# A nanobody against the β-sheet face of CyaY

A tryptophan stood out on the β-sheet of the iron-sulfur cluster assembly protein CyaY, in a site otherwise made largely of small, aliphatic and polar residues. A nanobody directed at this site was changed one or two residues at a time, and each mutant was compared with the best design so far. All structures and binding effects described here were inferred by computation, and none was measured.

Target sequence: MNEARFHDLVDALQQQVEDAFDDSDLDLDLENAGGVLTVRFENGSQLILSRQAPLRQLWVAAKSGGFHFDYDEASGLWRHDGSQEPLGALLNRATLEQGGEDVEFPGL

Starting nanobody: EVQLVESGGGLVQPGGSLTLSCAASGFTGTVLMMAWYRQAPGKKRELVAGIESDGKTYYMDSVKGRFTISRDNAKNSVYLQMNSLRAEDTAVYYCARIDFDYGRDLVLLHWGQGTLVTVSS

Computed backbone of the complex, before any changes:
Amino acid sequence: MNEARFHDLVDALQQQVEDAFDDSDLDLDLENAGGVLTVRFENGSQLILSRQAPLRQLWVAAKSGGFHFDYDEASGLWRHDGSQEPLGALLNRATLEQGGEDVEFPGL
Amino acid sequence: EVQLVESGGGLVQPGGSLTLSCAASGFTGTVLMMAWYRQAPGKKRELVAGIESDGKTYYMDSVKGRFTISRDNAKNSVYLQMNSLRAEDTAVYYCARIDFDYGRDLVLLHWGQGTLVTVSS
Repeated sequence: MNEARFHDLVDALQQQVEDAFDDSDLDLDLENAGGVLTVRFENGSQLILSRQAPLRQLWVAAKSGGFHFDYDEASGLWRHDGSQEPLGALLNRATLEQGGEDVEFPGL
Repeated sequence: EVQLVESGGGLVQPGGSLTLSCAASGFTGTVLMMAWYRQAPGKKRELVAGIESDGKTYYMDSVKGRFTISRDNAKNSVYLQMNSLRAEDTAVYYCARIDFDYGRDLVLLHWGQGTLVTVSS
């Protein structure tokens, strides 16, 4: 995967995440700076989606820790590099823990 | 409150070297990731180099072999050694840090205010 395609894929996933949060009942702030998406929940906690272009990986920082995801061309999903869990599953658990709402992330 | 203080920017000739420093204060917890980003005029801010809590490092292709990221955990500091500088390395360099704050039980991203590096004859 070349760097330009990597950034296009991350831009797409970050937009999907923003859309899911915009459709939710959560009172939160979204910021994208330097290609890093920050979701700030009402309690001040953050969920952070950082792109590690040199590795072609998405890095997600949540209260539960830091997680690396690879894009799987076959499924069209971002998968955890250890467990193969889809990104949407991690985001759902992190949002429930940190934001108190069960938010689904379609297509992730 | 966490504050990041960047230093070490300045004017340097092509082929020269600089060391950027970023010191964190007001932190009570564990660092998850530290990184340097840069933003050249008219361009988006981009990741230059990063270092994760386990010591894993990564570099953008154009700086690999020329730049070295390192940290000093006792000083809550991250450094960027920049060697063989080129005109295209001219940018404002930003320190970024993702921390887990044990006292508040929160994950937080902090950005520095930036330090200018100019590579020019």

Residues are numbered sequentially along each chain, without an antibody numbering scheme. In the starting model, that tryptophan, target Trp59, lay against binder Leu32 and Met33 of CDR1 and Ile98 of CDR3. CDR2 hydrogen bonded to target Gln52 and His68, while the far end of CDR3 ran beside the strand carrying target Gln46.

Mutant 1. Valine in place of Ile98 in CDR3 was predicted to bind more tightly than the starting design, and the change was kept. Isoleucine had touched target Ile48, Trp59 and Ala61, whereas valine reached only the first two. The shorter β-branched side chain may have fitted more easily, but the contacts alone did not explain the gain.

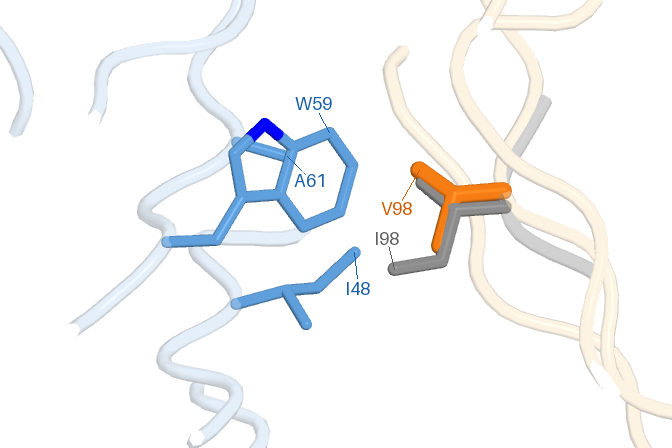
Valine in place of Ile98 near target Ile48, Trp59 and Ala61, with the old side chain gray, the new one orange and target residues blue. Dashes in these pictures mark polar contacts in a single prediction; some don't hold up in repeat predictions, and the text doesn't count them.

Mutant 2. With asparagine in place of Met33 in CDR1 and tryptophan in place of Phe100 in CDR3, the nanobody scored far below the best design so far. Methionine had rested on target Trp59 and phenylalanine had lain by target Lys63, but the mutant could not be placed reliably. Either a polar amide beside the target's indole or extra bulk in CDR3 could have been responsible.

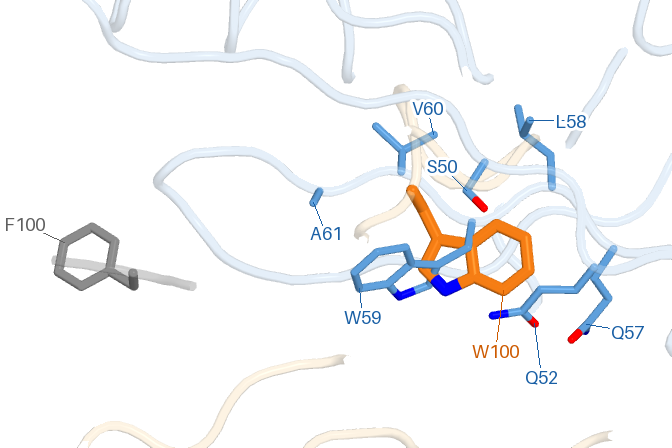
Tryptophan in place of Phe100, with the mutant laid onto the earlier pose, near target residues including Gln52, Trp59 and Ala61.

Mutant 3. Asparagine in place of Glu52 in CDR2 made a much poorer predicted binder. Glutamate had hydrogen bonded to target Gln52 and His68, and without it no dependable binding orientation emerged. Asparagine is shorter and uncharged, so it probably could not bridge the two partners.

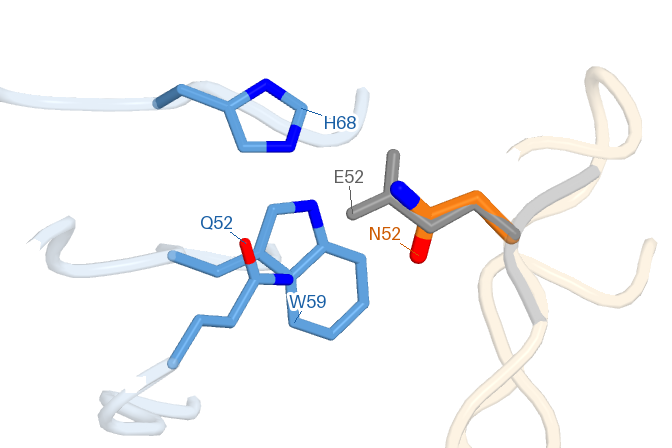
Asparagine in place of Glu52, with the mutant laid onto the earlier pose, near target Gln52, Trp59 and His68.

Mutant 4. Phenylalanine in place of Leu108 in CDR3 was predicted to bind much more weakly. Leucine had sat against target Gln46, while the ring only grazed target Gly44, Gln46 and Ile48, suggesting a poor fit along this strand. Binder Leu106 gained contact with target Asn43, and binder Asp61 no longer lay near the like charge of target Glu3, but neither shift compensated.

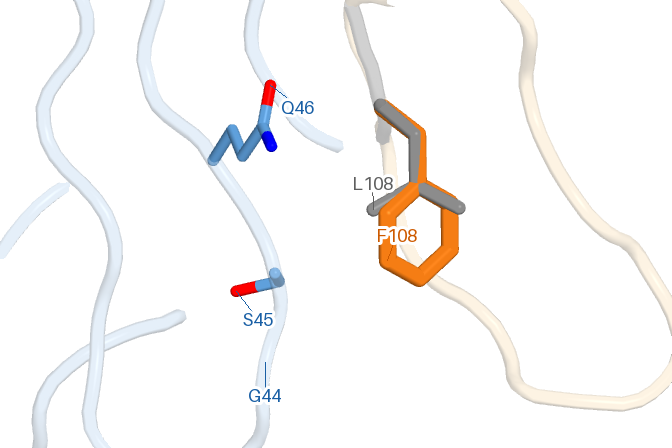
Phenylalanine in place of Leu108, beside target Gly44, Ser45 and Gln46.

Mutant 5. A design with asparagine in place of Tyr58 in CDR2 scored far below the best design so far. Tyrosine had hydrogen bonded to target Gln52 and covered it along with Pro54 and Leu55 of the adjoining helix. The mutant's position on the target was uncertain. A small amide can form hydrogen bonds, but it presumably could not replace the ring's broad surface.

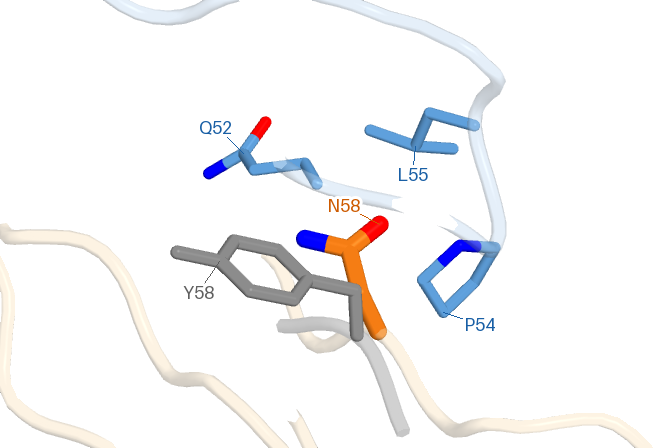
Asparagine in place of Tyr58, with target Gln52, Pro54 and Leu55.

Mutant 6. Phenylalanine in place of Leu109 in CDR3 gave a better predicted binder and was carried forward with Val98. The backbone hydrogen bond to target Gln46 and the contact with target Ile48 remained, and the ring also reached target Val36 and Thr38. Binder Trp111 added a contact with target Gly34. The larger side chain appeared to cover a patch of β-branched residues that leucine had only partly used.

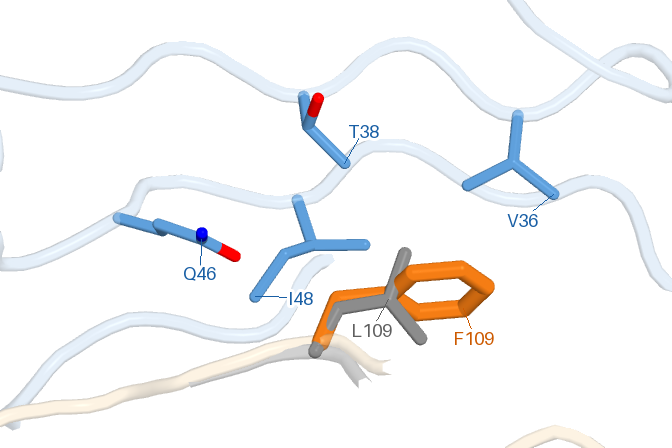
Phenylalanine in place of Leu109, among target Val36, Thr38, Gln46 and Ile48.

Mutant 7. Asparagine in place of Val107, together with leucine in place of Phe109, was predicted to bind far more weakly. Valine had made backbone hydrogen bonds to target Ser45 and Gln46 and nestled against target Ala62 and Lys63. No trustworthy model of the complex resulted. Restoring leucine presumably gave up the previous gain, but only Asn107 distinguished this design from mutant 1, which pointed to the polar side chain as the reason the pose was lost.

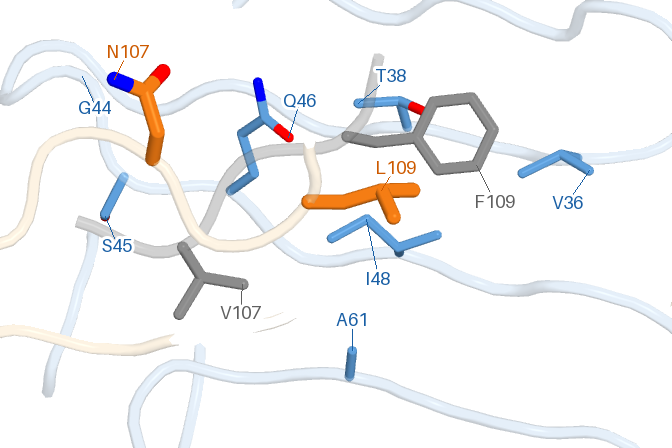
Asparagine in place of Val107 and leucine in place of Phe109, with target residues including Val36, Ser45, Gln46 and Ile48.

Mutant 8. Tyrosine in place of Met33 scored below the best design so far. Both side chains leaned on target Trp59, and binder framework residue Tyr37 gained a hydrogen bond to target Ser50. The contacts therefore did not account for the decline, though flexible methionine may have conformed better to the indole.

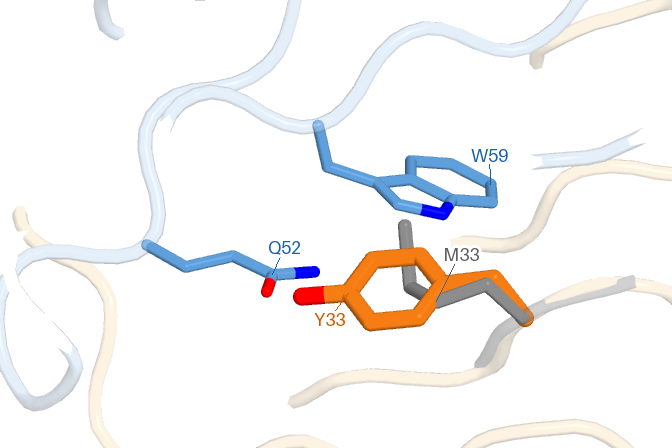
Tyrosine in place of Met33, next to target Gln52 and Trp59.

Mutant 9. Serine in place of Val107 left a much poorer predicted binder. As with asparagine there, the nanobody found no well-defined position. Valine favors an extended backbone and offers a nonpolar surface to target Ala62 and Lys63, so it may have steadied the pairing with the target strand in a way neither polar residue could.

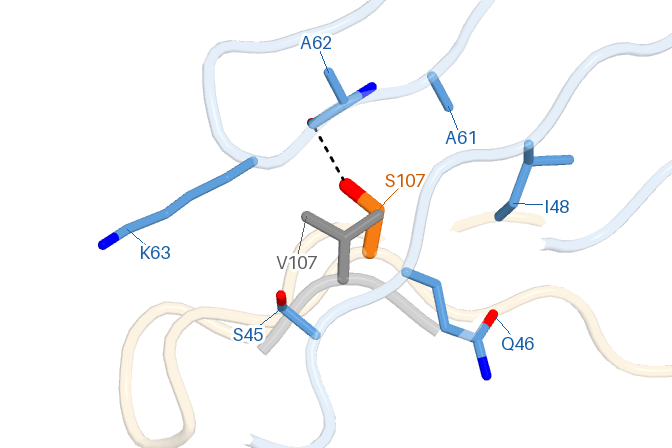
Serine in place of Val107, with target residues including Ser45, Gln46, Ala62 and Lys63.

Mutant 10. With isoleucine in place of Leu32 in CDR1, the design was predicted to bind much more weakly. Leucine had pressed on target Trp59, but its isomer made no consistent target contact, and binder Leu108 also lost touch with target Gln46. Moving the branch closer to the backbone probably spoiled the fit despite the similar hydrophobicity.

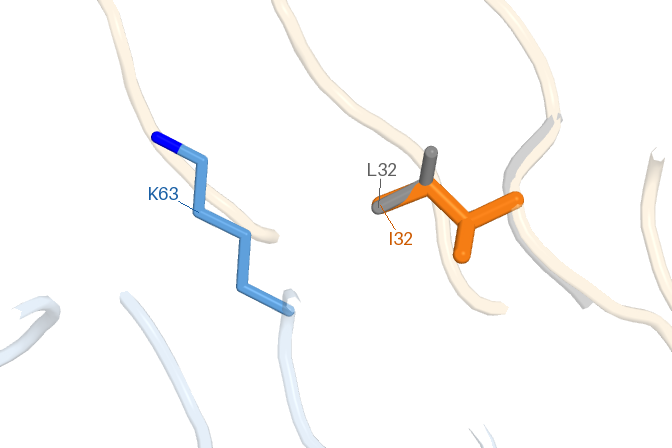
Isoleucine in place of Leu32, with the old binder laid onto the new pose, near target Lys63.

Mutant 11. Leucine in place of Lys56 in CDR2, combined with alanine in place of Phe109, scored far below the best design so far. Position 56 only brushed the target with either side chain. Alanine kept the backbone bond to target Gln46 and the contact with Ile48 but gave up Val36 and Thr38. Binder Glu52 also lost its hydrogen bond to target Gln52, and binder Trp111 its contact with target Gly34. Removing the ring was the likelier cause, although the two changes were not tested separately.

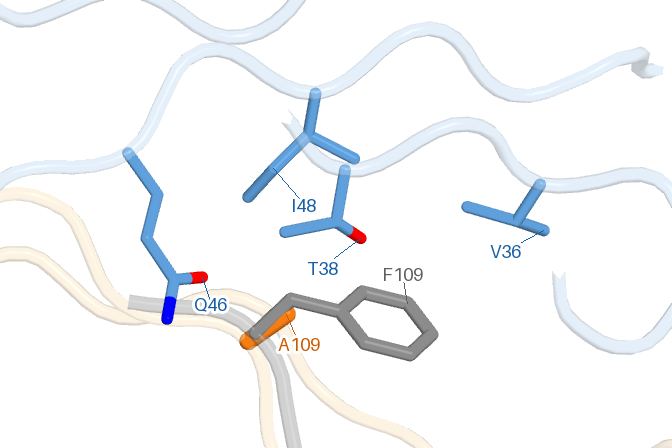
Alanine in place of Phe109, with target Val36, Thr38, Gln46 and Ile48.

Mutant 12. Tryptophan in place of Leu32 produced a far poorer predicted binder. The side chain left target Trp59 and settled against target Gly65, perhaps because the double ring was too wide for leucine's space. Binder Tyr37 gained a hydrogen bond to target Ser50, while binder Leu108 came away from target Gln46.

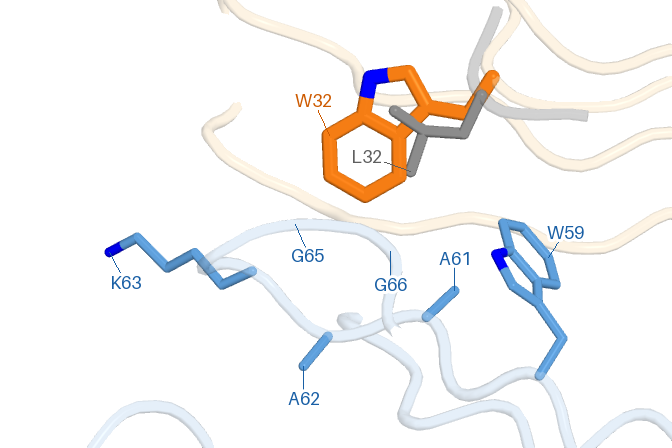
Tryptophan in place of Leu32, with target residues including Trp59, Ala61 and Gly65.

Mutant 13. Phenylalanine in place of Tyr58 and leucine in place of Phe100 together scored about level with the best design so far, and neither was kept. Phe58 still lay on target Gln52 and Leu55, without the hydrogen bond or the Pro54 contact. Position 100 skimmed target Lys63 before and after, and binder Leu108 lost its contact with target Gln46. Unless the changes offset each other, the ring at position 58 mattered more than its hydroxyl.

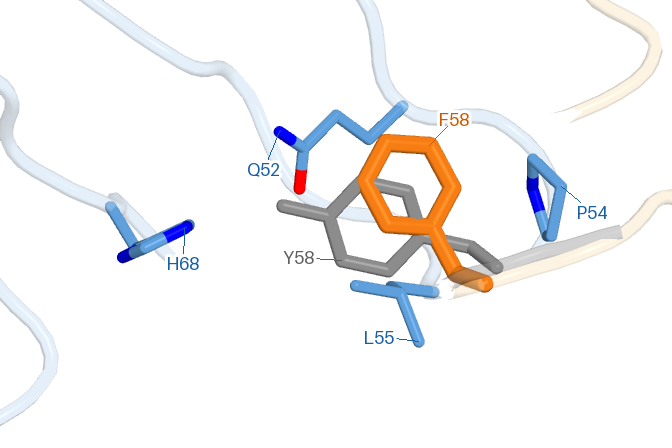
Phenylalanine in place of Tyr58, with target Gln52, Pro54, Leu55 and His68.

Mutant 14. Tyrosine in place of Leu32, paired with arginine in place of Phe100, was predicted to bind more tightly, and both changes were kept. Tyrosine preserved the contact with target Trp59, added Ala61 and Gly65, and hydrogen bonded to the target backbone at Ala62, Lys63 and Gly65. Arginine lay along target Lys63 and bonded to its backbone, where phenylalanine had made only glancing contact. Both new side chains combine a packing surface with a polar tip, which plausibly suited this loop's exposed backbone, but neither could be credited alone.

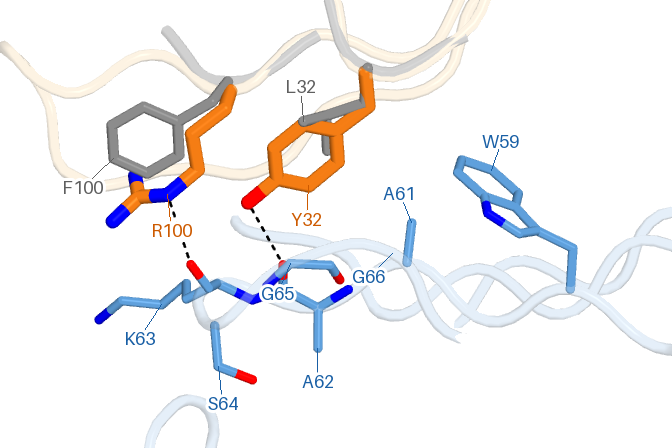
Tyrosine in place of Leu32 and arginine in place of Phe100, with target Trp59 and Ala61 through Gly66.

Mutant 15. Aspartate in place of Tyr58 scored far below the best design so far. It touched target Pro54 and Leu55 but lost both the packing and the hydrogen bond with target Gln52. A carboxylate is a poor match for those nonpolar neighbors, and together with the asparagine and phenylalanine mutants this suggested a preference for an aromatic ring.

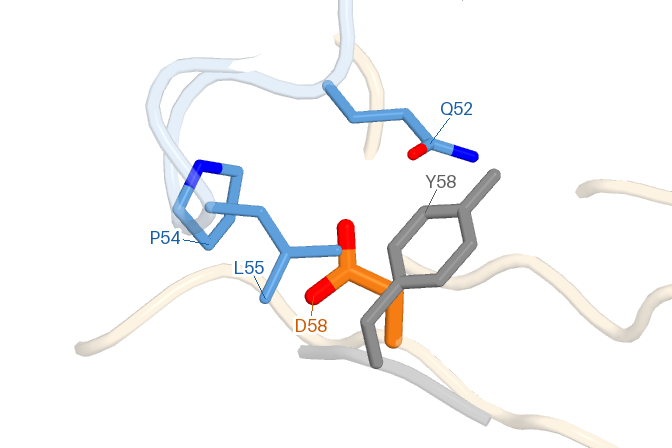
Aspartate in place of Tyr58, with target Gln52, Pro54 and Leu55.

Mutant 16. Isoleucine in place of Leu106 in CDR3 left predicted binding essentially unchanged, so leucine stayed. Both residues touched target Ser45, and isoleucine also reached target Gly44. This position seemed much less sensitive to branching than position 32.

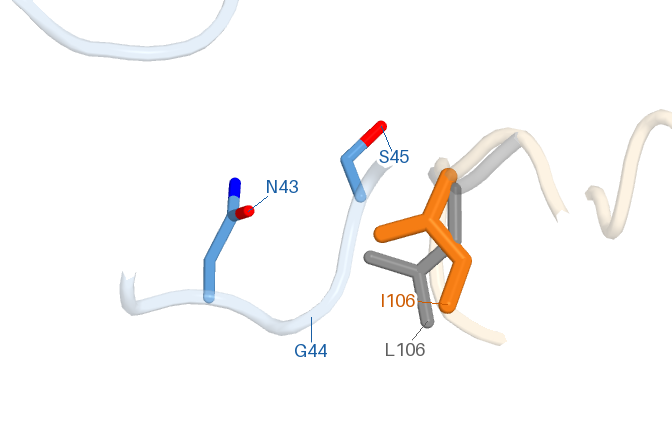
Isoleucine in place of Leu106, beside target Asn43, Gly44 and Ser45.

The best design overall was mutant 14, which carried Tyr32, Val98, Arg100 and Phe109. It was predicted to bind far more tightly than the starting nanobody, and its interface was modelled with confidence.

Final nanobody: EVQLVESGGGLVQPGGSLTLSCAASGFTGTVYMMAWYRQAPGKKRELVAGIESDGKTYYMDSVKGRFTISRDNAKNSVYLQMNSLRAEDTAVYYCARVDRDYGRDLVLFHWGQGTLVTVSS

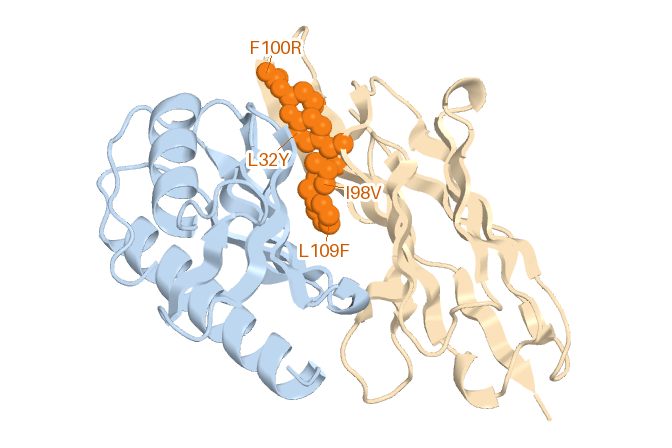
The whole final complex, with CyaY pale blue, the nanobody pale orange and the side chains that differ from the start as orange spheres.

The predictions favored a binder that surrounded target Trp59 with closely fitting side chains: compact valine at 98, flexible methionine at 33 and tyrosine at 32. They favored that tyrosine together with Arg100, both bonding to the backbone around target Lys63, whose charge paired with binder Asp105. Along the target's Gln46 strand, they favored nonpolar Val107 with its backbone hydrogen bonds, and a phenylalanine ring at 109 over target Val36, Thr38 and Ile48. In CDR2, they favored Glu52 bridging target Gln52 and His68, with an aromatic residue at 58 against target Gln52 and Leu55.

The predictions disfavored small polar residues at binder positions 58 and 107, asparagine at 52, isoleucine or tryptophan at 32, tyrosine at 33 and phenylalanine at 108. Larger side chains featured in better predicted binders only where they preserved a position's existing contacts and added new ones.